The target is an ANTAR domain-containing protein from Alphaproteobacteria.

Target sequence: MESKVLGRLSRLSIALITLPDSQAEVLTRVLQRSRAEIRRYWPCPQIFDTDADILVCDFFPGLERRLPWNPGEAKAAVVLVLPGGGQPDADAIHAALPDGILTRPIQESAVLPVVSMAWDHFSYHRRQSERIDQLDESIRTLREIERAKTILMQDRKISEANAFEALRKEAMRRRIKVSVVAKTIIDGASNDR

Starting minibinder sequence: MKRFEEMSEEEKRSGAREQLAYEHFYGQPNPPSKESEITPEQRKKFDEYFEKKYDEALAKYEQ

This is the structural model for those sequences.
């Protein structure tokens, strides 16, 4: 189990945005066992515009305003490090949309599991978003082909089958997708606007 | 992302203060219920604490 976790993390980069204290040294030492690329940032920058795969950040209210993305459009997994005292403000924590939580004092045994699960949670969400984008493109493609057929049927006074065949023949001639031909026809038909 | 060397002193202190203030006030057993409950006397004590902890953090970071 731990060796598979280490393997998953070894290809990743981790940004540590924490106080440079003894707890940050614990985080660094444990994370270094994964051989992930670790970059330490202190003090907390005004914007977390980084290409890191995982952000491990000391939490404070308003941290979400330092993230360079809109909610739901995260580009990195977010792990928050909470203070060990009283009860955290759940609304403030949720505003950052974290993928994982660590609490001070940091327990070494929790670091790799929490960070690995945060990466898995983030990765799953990213894959689902990519699937949705692919489906949206496919639906758009189908709609464009239907609209182009309608334009051809009206403009050339031909059947749907002949309109589709015209699109298909033009796509084969140009060695491009039917959807690209369809888009060209749609764009040409909308030039009077 | 700005690195330590690219930050102004004001940026450095602002970022460090944000991190240290929350840990200081809300990492204790009986934290205030909200920020408005923090008294001027508590803030003054935090300012003294901040200067000490910032110097300590700065020394560790530069190692």
């Amino acid at each position: 189990m731990e060796s598979k976790v280490l393997g998953r993390l070894s290809r990743l980069s981790i940004a540590l945005i924490t106080l440079p204290d003894s707890q940050a040294e614990v985080l660094t030492r444990v994370l270094q066992r994964s051989r992930a690329e670790i970059r330490r940032y202190w003090p907390c920058p005004q914007i977390f515009d980084t290409d890191a795969d995982i952000l491990v950040c000391d939490f404070f209210p308003g941290l979400e305003r330092r993230l360079p993305w809109n909610p739901g459009e995260a580009k990195a997994a977010v792990v928050l490090v909470l203070p060990g005292g009283g009860q955290p403000d759940a609304d403030a924590i949720h505003a950052a949309l974290p993928d994982g939580i660590l609490t001070r004092p940091i327990q070494e045994s929790a670091v790799l599991p929490v960070v690995s699960m945060a990466w898995d949670h983030f990765s799953y969400h990213r894959r689902q978003s990519e699937r949705i984008d692919q489906l949206d493109e496919s639906i758009r493609t189908l709609r464009e082909i239907e609209r182009a057929k309608t334009i051809l049927m009206q403009d050339r006074k031909i059947s749907e089958a002949n309109a589709f065949e015209a699109l298909r023949k033009e796509a084969m001639r140009r060695r491009i997708k039917v959807s690209v031909v369809a888009k060209t026809i749609i764009d040409g038909a909308s030039n009077d606007r | 992302m700005k690195r330590f060397e690219e930050m102004s002193e004001e940026e450095k202190r602002s970022g460090a203060r944000e991190q240290l203030a929350y840990e200081h006030f809300y990492g204790q057993p009986n934290p205030p219920s909200k920020e408005s409950e923090i008294t001027p006397e508590q803030r003054k004590k935090f300012d003294e604490y901040f200067e000490k902890k910032y110097d300590e953090a700065l020394a560790k970071y530069e190692q």

All structures and effects on binding described here come from computer predictions of the complex, not from measurements.

## Variant 1

What does Q19R do in the binder's first helix? The variant ranks far worse, and the starting sequence remains the working design. Gln19 touches the target's Leu19, Cys44 and Phe60 and hydrogen-bonds to its Trp42 and Cys44 backbone. Arginine leaves no reliably predicted complex, perhaps being too long and charged for this largely nonpolar site.

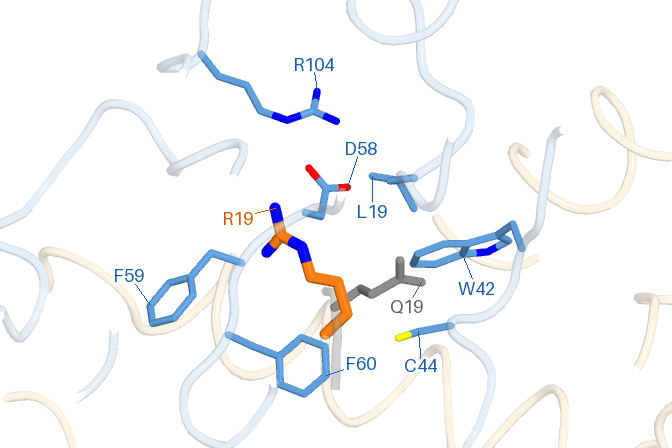
Q19R beside the target's Leu19, Trp42, Cys44 and Phe60, with the old side chain gray, the new one orange and target residues blue. Each close-up shows one of several predicted models, with close polar atoms joined by dashes; only those that persist from model to model count as bonds in the text.

## Variant 2

How does Y61W, in the second helix, compare? It is expected to be a stronger binder and becomes the working design. Tyr61 rests against the target's Pro20 and Trp42; tryptophan keeps both and also reaches Arg40 and Tyr41. The broader ring's coverage probably outweighs a lost contact between binder Pro31 and target Gly86.

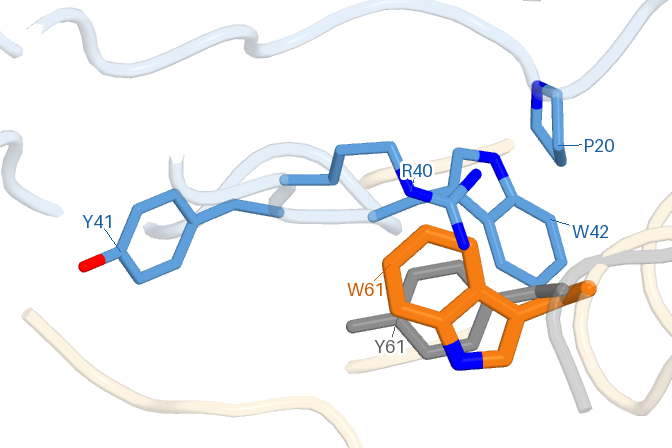
Y61W with the target's Pro20, Arg40, Tyr41 and Trp42.

## Variant 3

What follows from combining R3T, A16V and Y22L? The variant comes out far behind in the prediction and is dropped. Originally, the binder's loop residue Arg3 lies near the like-charged target Arg39. In the first helix, Ala16 meets target Trp42 and Pro43, while Tyr22 covers target Phe59, Phe60, Pro61 and Pro83. The variant cannot be placed with confidence. Crowding at 16 or losing the ring at 22 could be responsible, but the mutations cannot be separated.

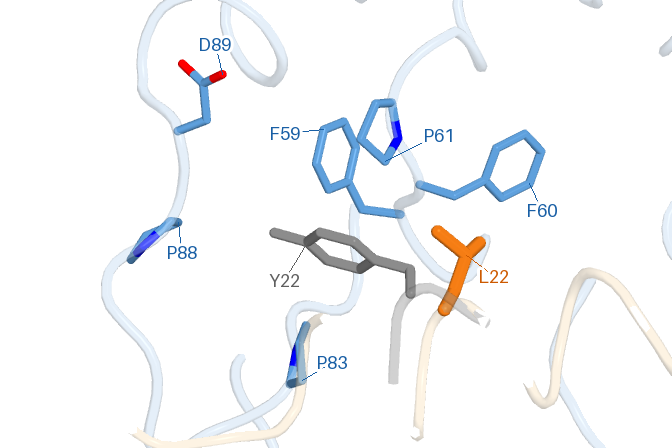
Y22L, overlaid on the earlier pose, with the target's Phe59, Phe60, Pro61 and Pro83.

## Variant 4

How does M7L, in the binder's opening loop, fare? It ranks worse, so methionine stays. Met7 lies against the target's Pro43 and Pro45, whereas the shorter, branched leucine only grazes Pro43. Binder Lys12 loses target Pro43, and binder Met1 loses target Ile17 and a hydrogen bond to Asp49, though it gains packing there. Methionine's reach seems to help seat this whole segment.

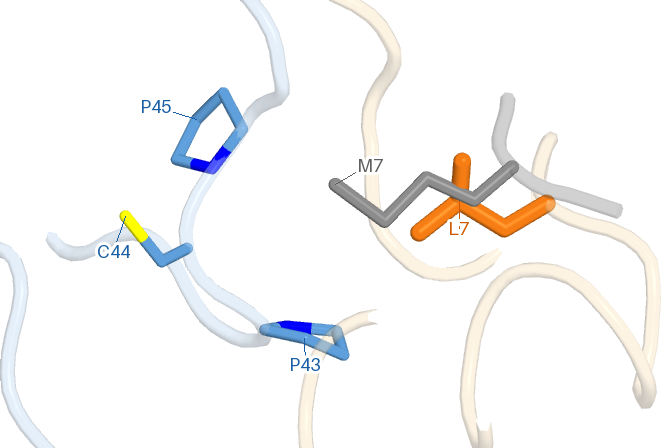
M7L with the target's Pro43, Cys44 and Pro45.

## Variant 5

What is the effect of A16I in the first helix? A much weaker binder is expected, and alanine is kept. Its methyl group sits against the target's Trp42 and Pro43, and isoleucine yields no trustworthy model of the complex. There is probably little room here, which could also account for the earlier result involving valine.

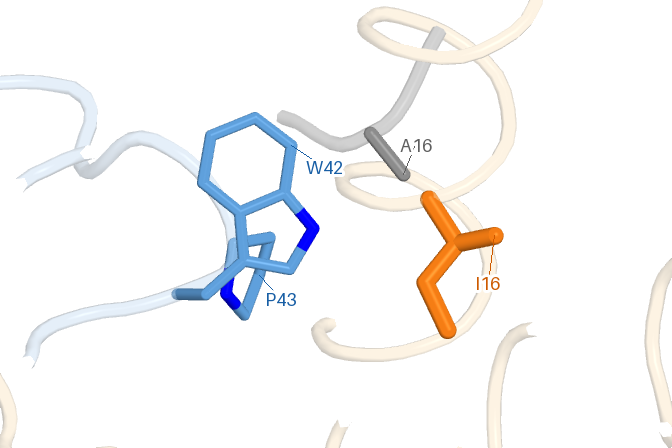
A16I with the target's Trp42 and Pro43.

## Variant 6

Where does the loop mutation Y26H rank? It ranks about level with the working design and is not adopted. Tyr26 only brushes the target's Gly86. Histidine contacts target Pro83 and Gly86 and hydrogen-bonds to the Gly85 backbone, yet these additions bring no clear predicted benefit.

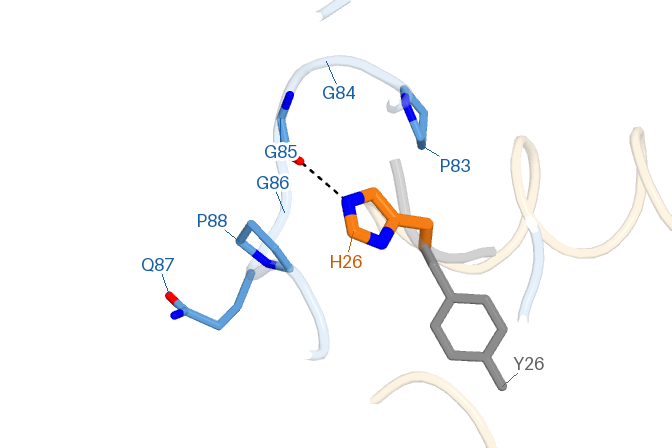
Y26H along the target loop from Pro83 to Pro88.

## Variant 7

What happens with Y54N in the second helix? It ranks far worse, and tyrosine stays. Tyr54 leans on the target's Trp42; with asparagine, the binder's placement becomes uncertain. A small polar amide likely cannot replace the ring's nonpolar surface, and it also suits helices less well.

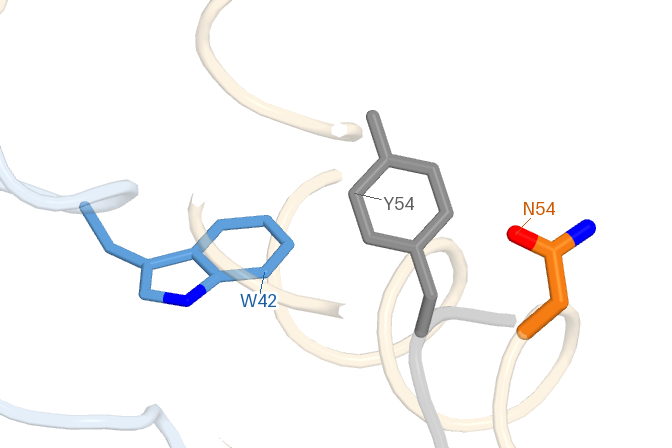
Y54N, overlaid on the earlier pose, with the target's Trp42.

## Variant 8

How do K12L, Y54H and A57R fare together? The variant is expected to be a far weaker binder and is set aside. In the working design, Lys12 in the first helix touches target Pro43, Tyr54 meets target Trp42, and Ala57 in the second helix fits against target Pro20 and Trp42. No dependable complex emerges after the mutations. More polar residues around Trp42 are a plausible cause, though no single mutation can be blamed.

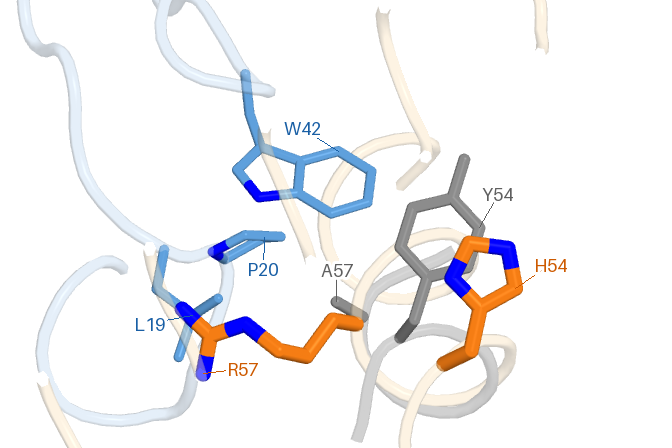
A57R and Y54H, overlaid on the earlier pose, with the target's Leu19, Pro20 and Trp42.

## Variant 9

What about K12R, Q19T and L58V together? This variant comes out ahead in the prediction, and all three mutations enter the working design. Arg12 keeps lysine's contact with target Pro43, and Val58, in the second helix, keeps leucine's with target Trp42. Position 19 trades a hydrogen bond to target Trp42 and contact with Cys44 for packing against Asp58 and Phe60. Binder Arg3 also gains target Tyr41. Compact threonine may fit where arginine did not, but its contribution is not isolated.

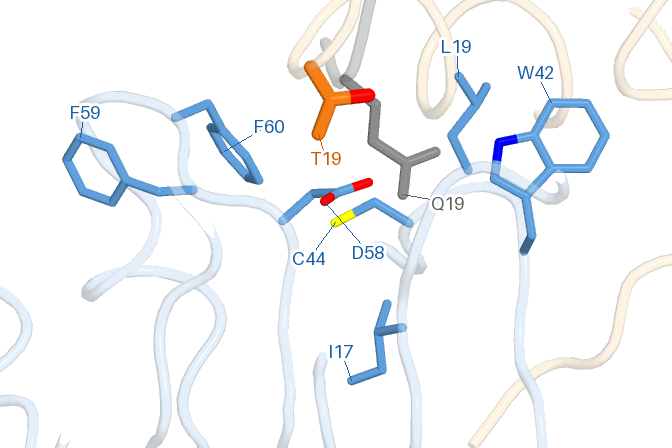
Q19T with the target's Trp42, Cys44, Asp58 and Phe60.

## Variant 10

What does K60M do in the second helix? The ranking hardly moves, so lysine stays. Methionine preserves the contacts with target Pro20 and Asp21 but gives up Glu25, with which lysine forms a salt bridge. That charge pair appears dispensable.

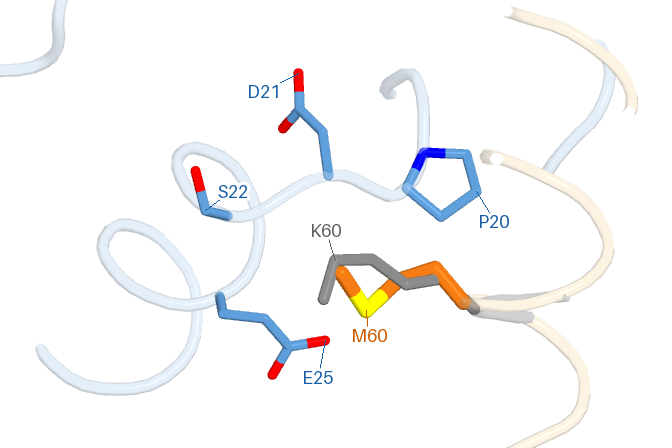
K60M with the target's Pro20, Asp21 and Glu25.

## Variant 11

How does G15F, in the first helix, turn out? It comes out behind in the prediction and is not kept. Gly15 scarcely reaches the target's Pro43 and Cys44, while phenylalanine presses against both, plus Pro45 and Gln46. However, binder Met1 loses target Ile17 and its hydrogen bonds to Asp49. The added bulk may unseat the binder's opening loop.

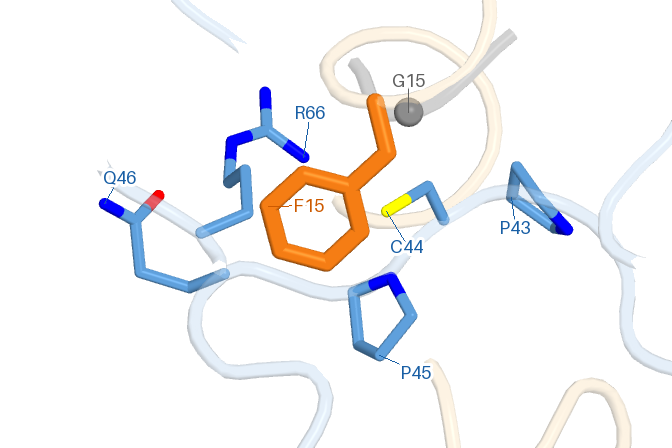
G15F with the target's Pro43, Cys44, Pro45 and Gln46.

## Variant 12

What comes of Y26N in the binder's loop? Predicted binding is essentially unchanged, and tyrosine remains. In the current working design, Tyr26 lies along the target's Pro83, Gly86, Gln87 and Pro88. Asparagine exchanges all of this for a hydrogen bond to the target's Gly85 backbone, suggesting that the ring is not essential.

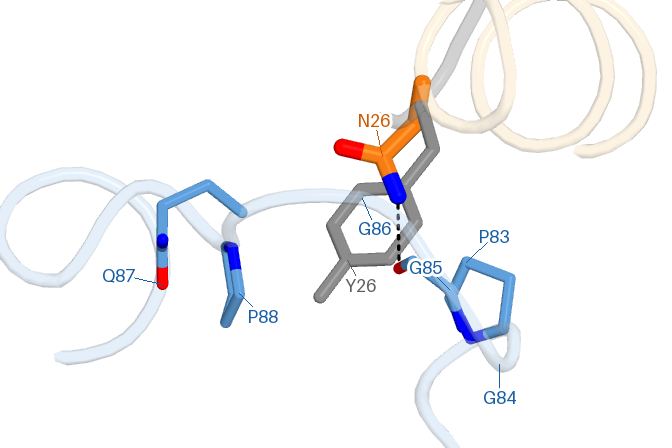
Y26N with the target's Pro83, Gly85, Gly86, Gln87 and Pro88.

## Variant 13

How does Y26R compare? It ranks about the same and is not carried forward. Arginine retains tyrosine's contacts with target Pro83 and Gly86 and hydrogen-bonds to the backbone of Pro83, Gly84, Gly85 and Gln87. Such bonds on a glycine-rich, possibly flexible loop may do little more than replace bonds to water.

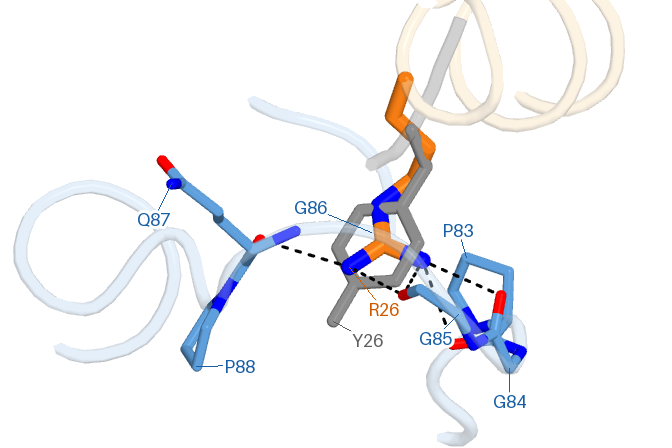
Y26R beside the target's Pro83 to Pro88.

## Variant 14

What does G15I do in the first helix? It is expected to be a weaker binder, so glycine stays. Isoleucine firms up glycine's faint contacts with target Pro43 and Cys44, and binder Met1 gains packing against target Asp49. But binder Arg3, Phe4 and Met7 lose target Tyr41, Pro43 and Pro45, respectively. As with phenylalanine, local gains seem to come at the opening loop's expense.

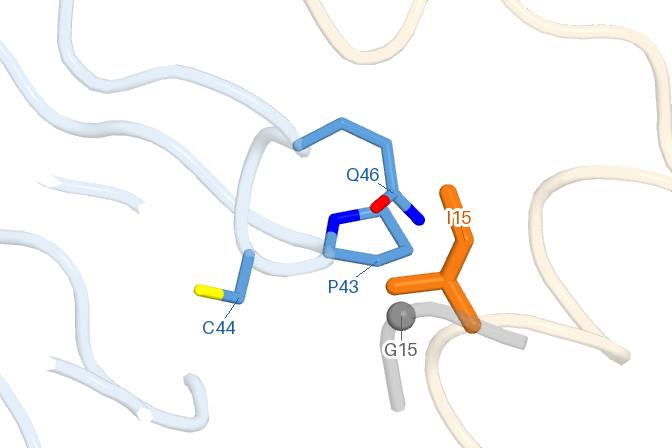
G15I with the target's Pro43, Cys44 and Gln46.

## Variant 15

What happens when V58L restores the second helix's original leucine? The two designs come out even in the prediction, and valine is retained. Both side chains touch the target's Trp42. The gain in variant 9 therefore probably comes from Q19T, K12R or both.

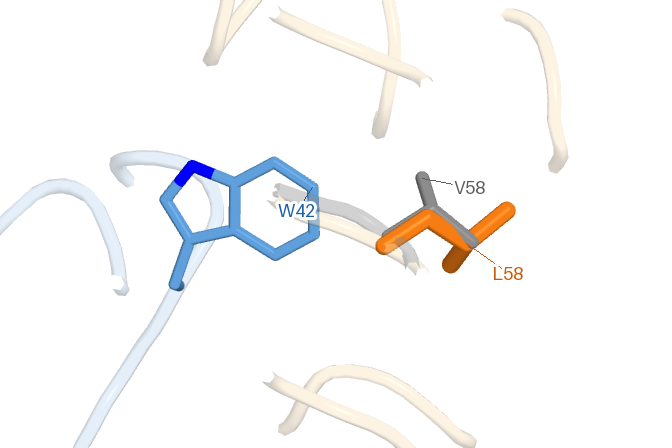
V58L with the target's Trp42.

## What the predictions favor

The best design overall is variant 9, which carries K12R, Q19T, L58V and Y61W. It ranks far better than the start, and its interface is predicted with confidence.

Final sequence: MKRFEEMSEEERRSGARETLAYEHFYGQPNPPSKESEITPEQRKKFDEYFEKKYDEAVAKWEQ

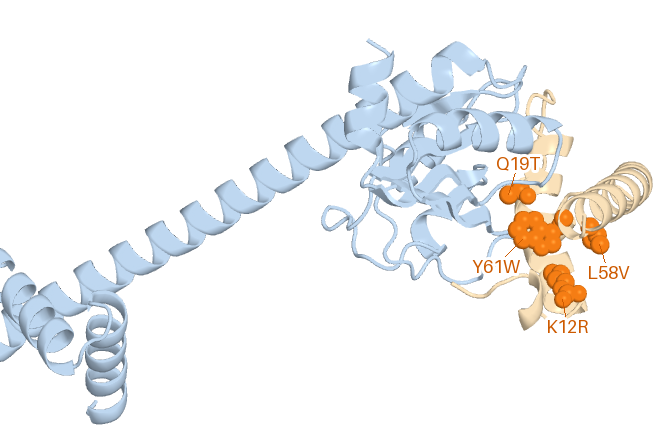
The final complex, with the target pale blue, the binder pale orange and side chains that differ from the start as orange spheres.

The predictions favor close, mostly nonpolar packing around the target's Trp42, Pro43 and Pro20. On the binder, that means tryptophan at 61, tyrosine at 54, alanine at 16, and valine or leucine at 58. Binder Ala57 also lines this patch, and Tyr22 covers the target's Phe60 region, though neither is tested alone. Threonine or glutamine is accommodated at 19.

The binder's opening loop provides another anchor: Met1 hydrogen-bonds to target Asp49, Phe4 meets target Trp42 and Pro43, and methionine is preferred to leucine at 7. Binder positions 26 and 60 are more permissive, with hydrogen bonds or a salt bridge making little predicted difference.

The changes to avoid are bulk at binder positions 15 and 16, arginine at 19, and a small polar residue at 54. On this target, extra contacts appear worthwhile only when they leave the existing anchors in place.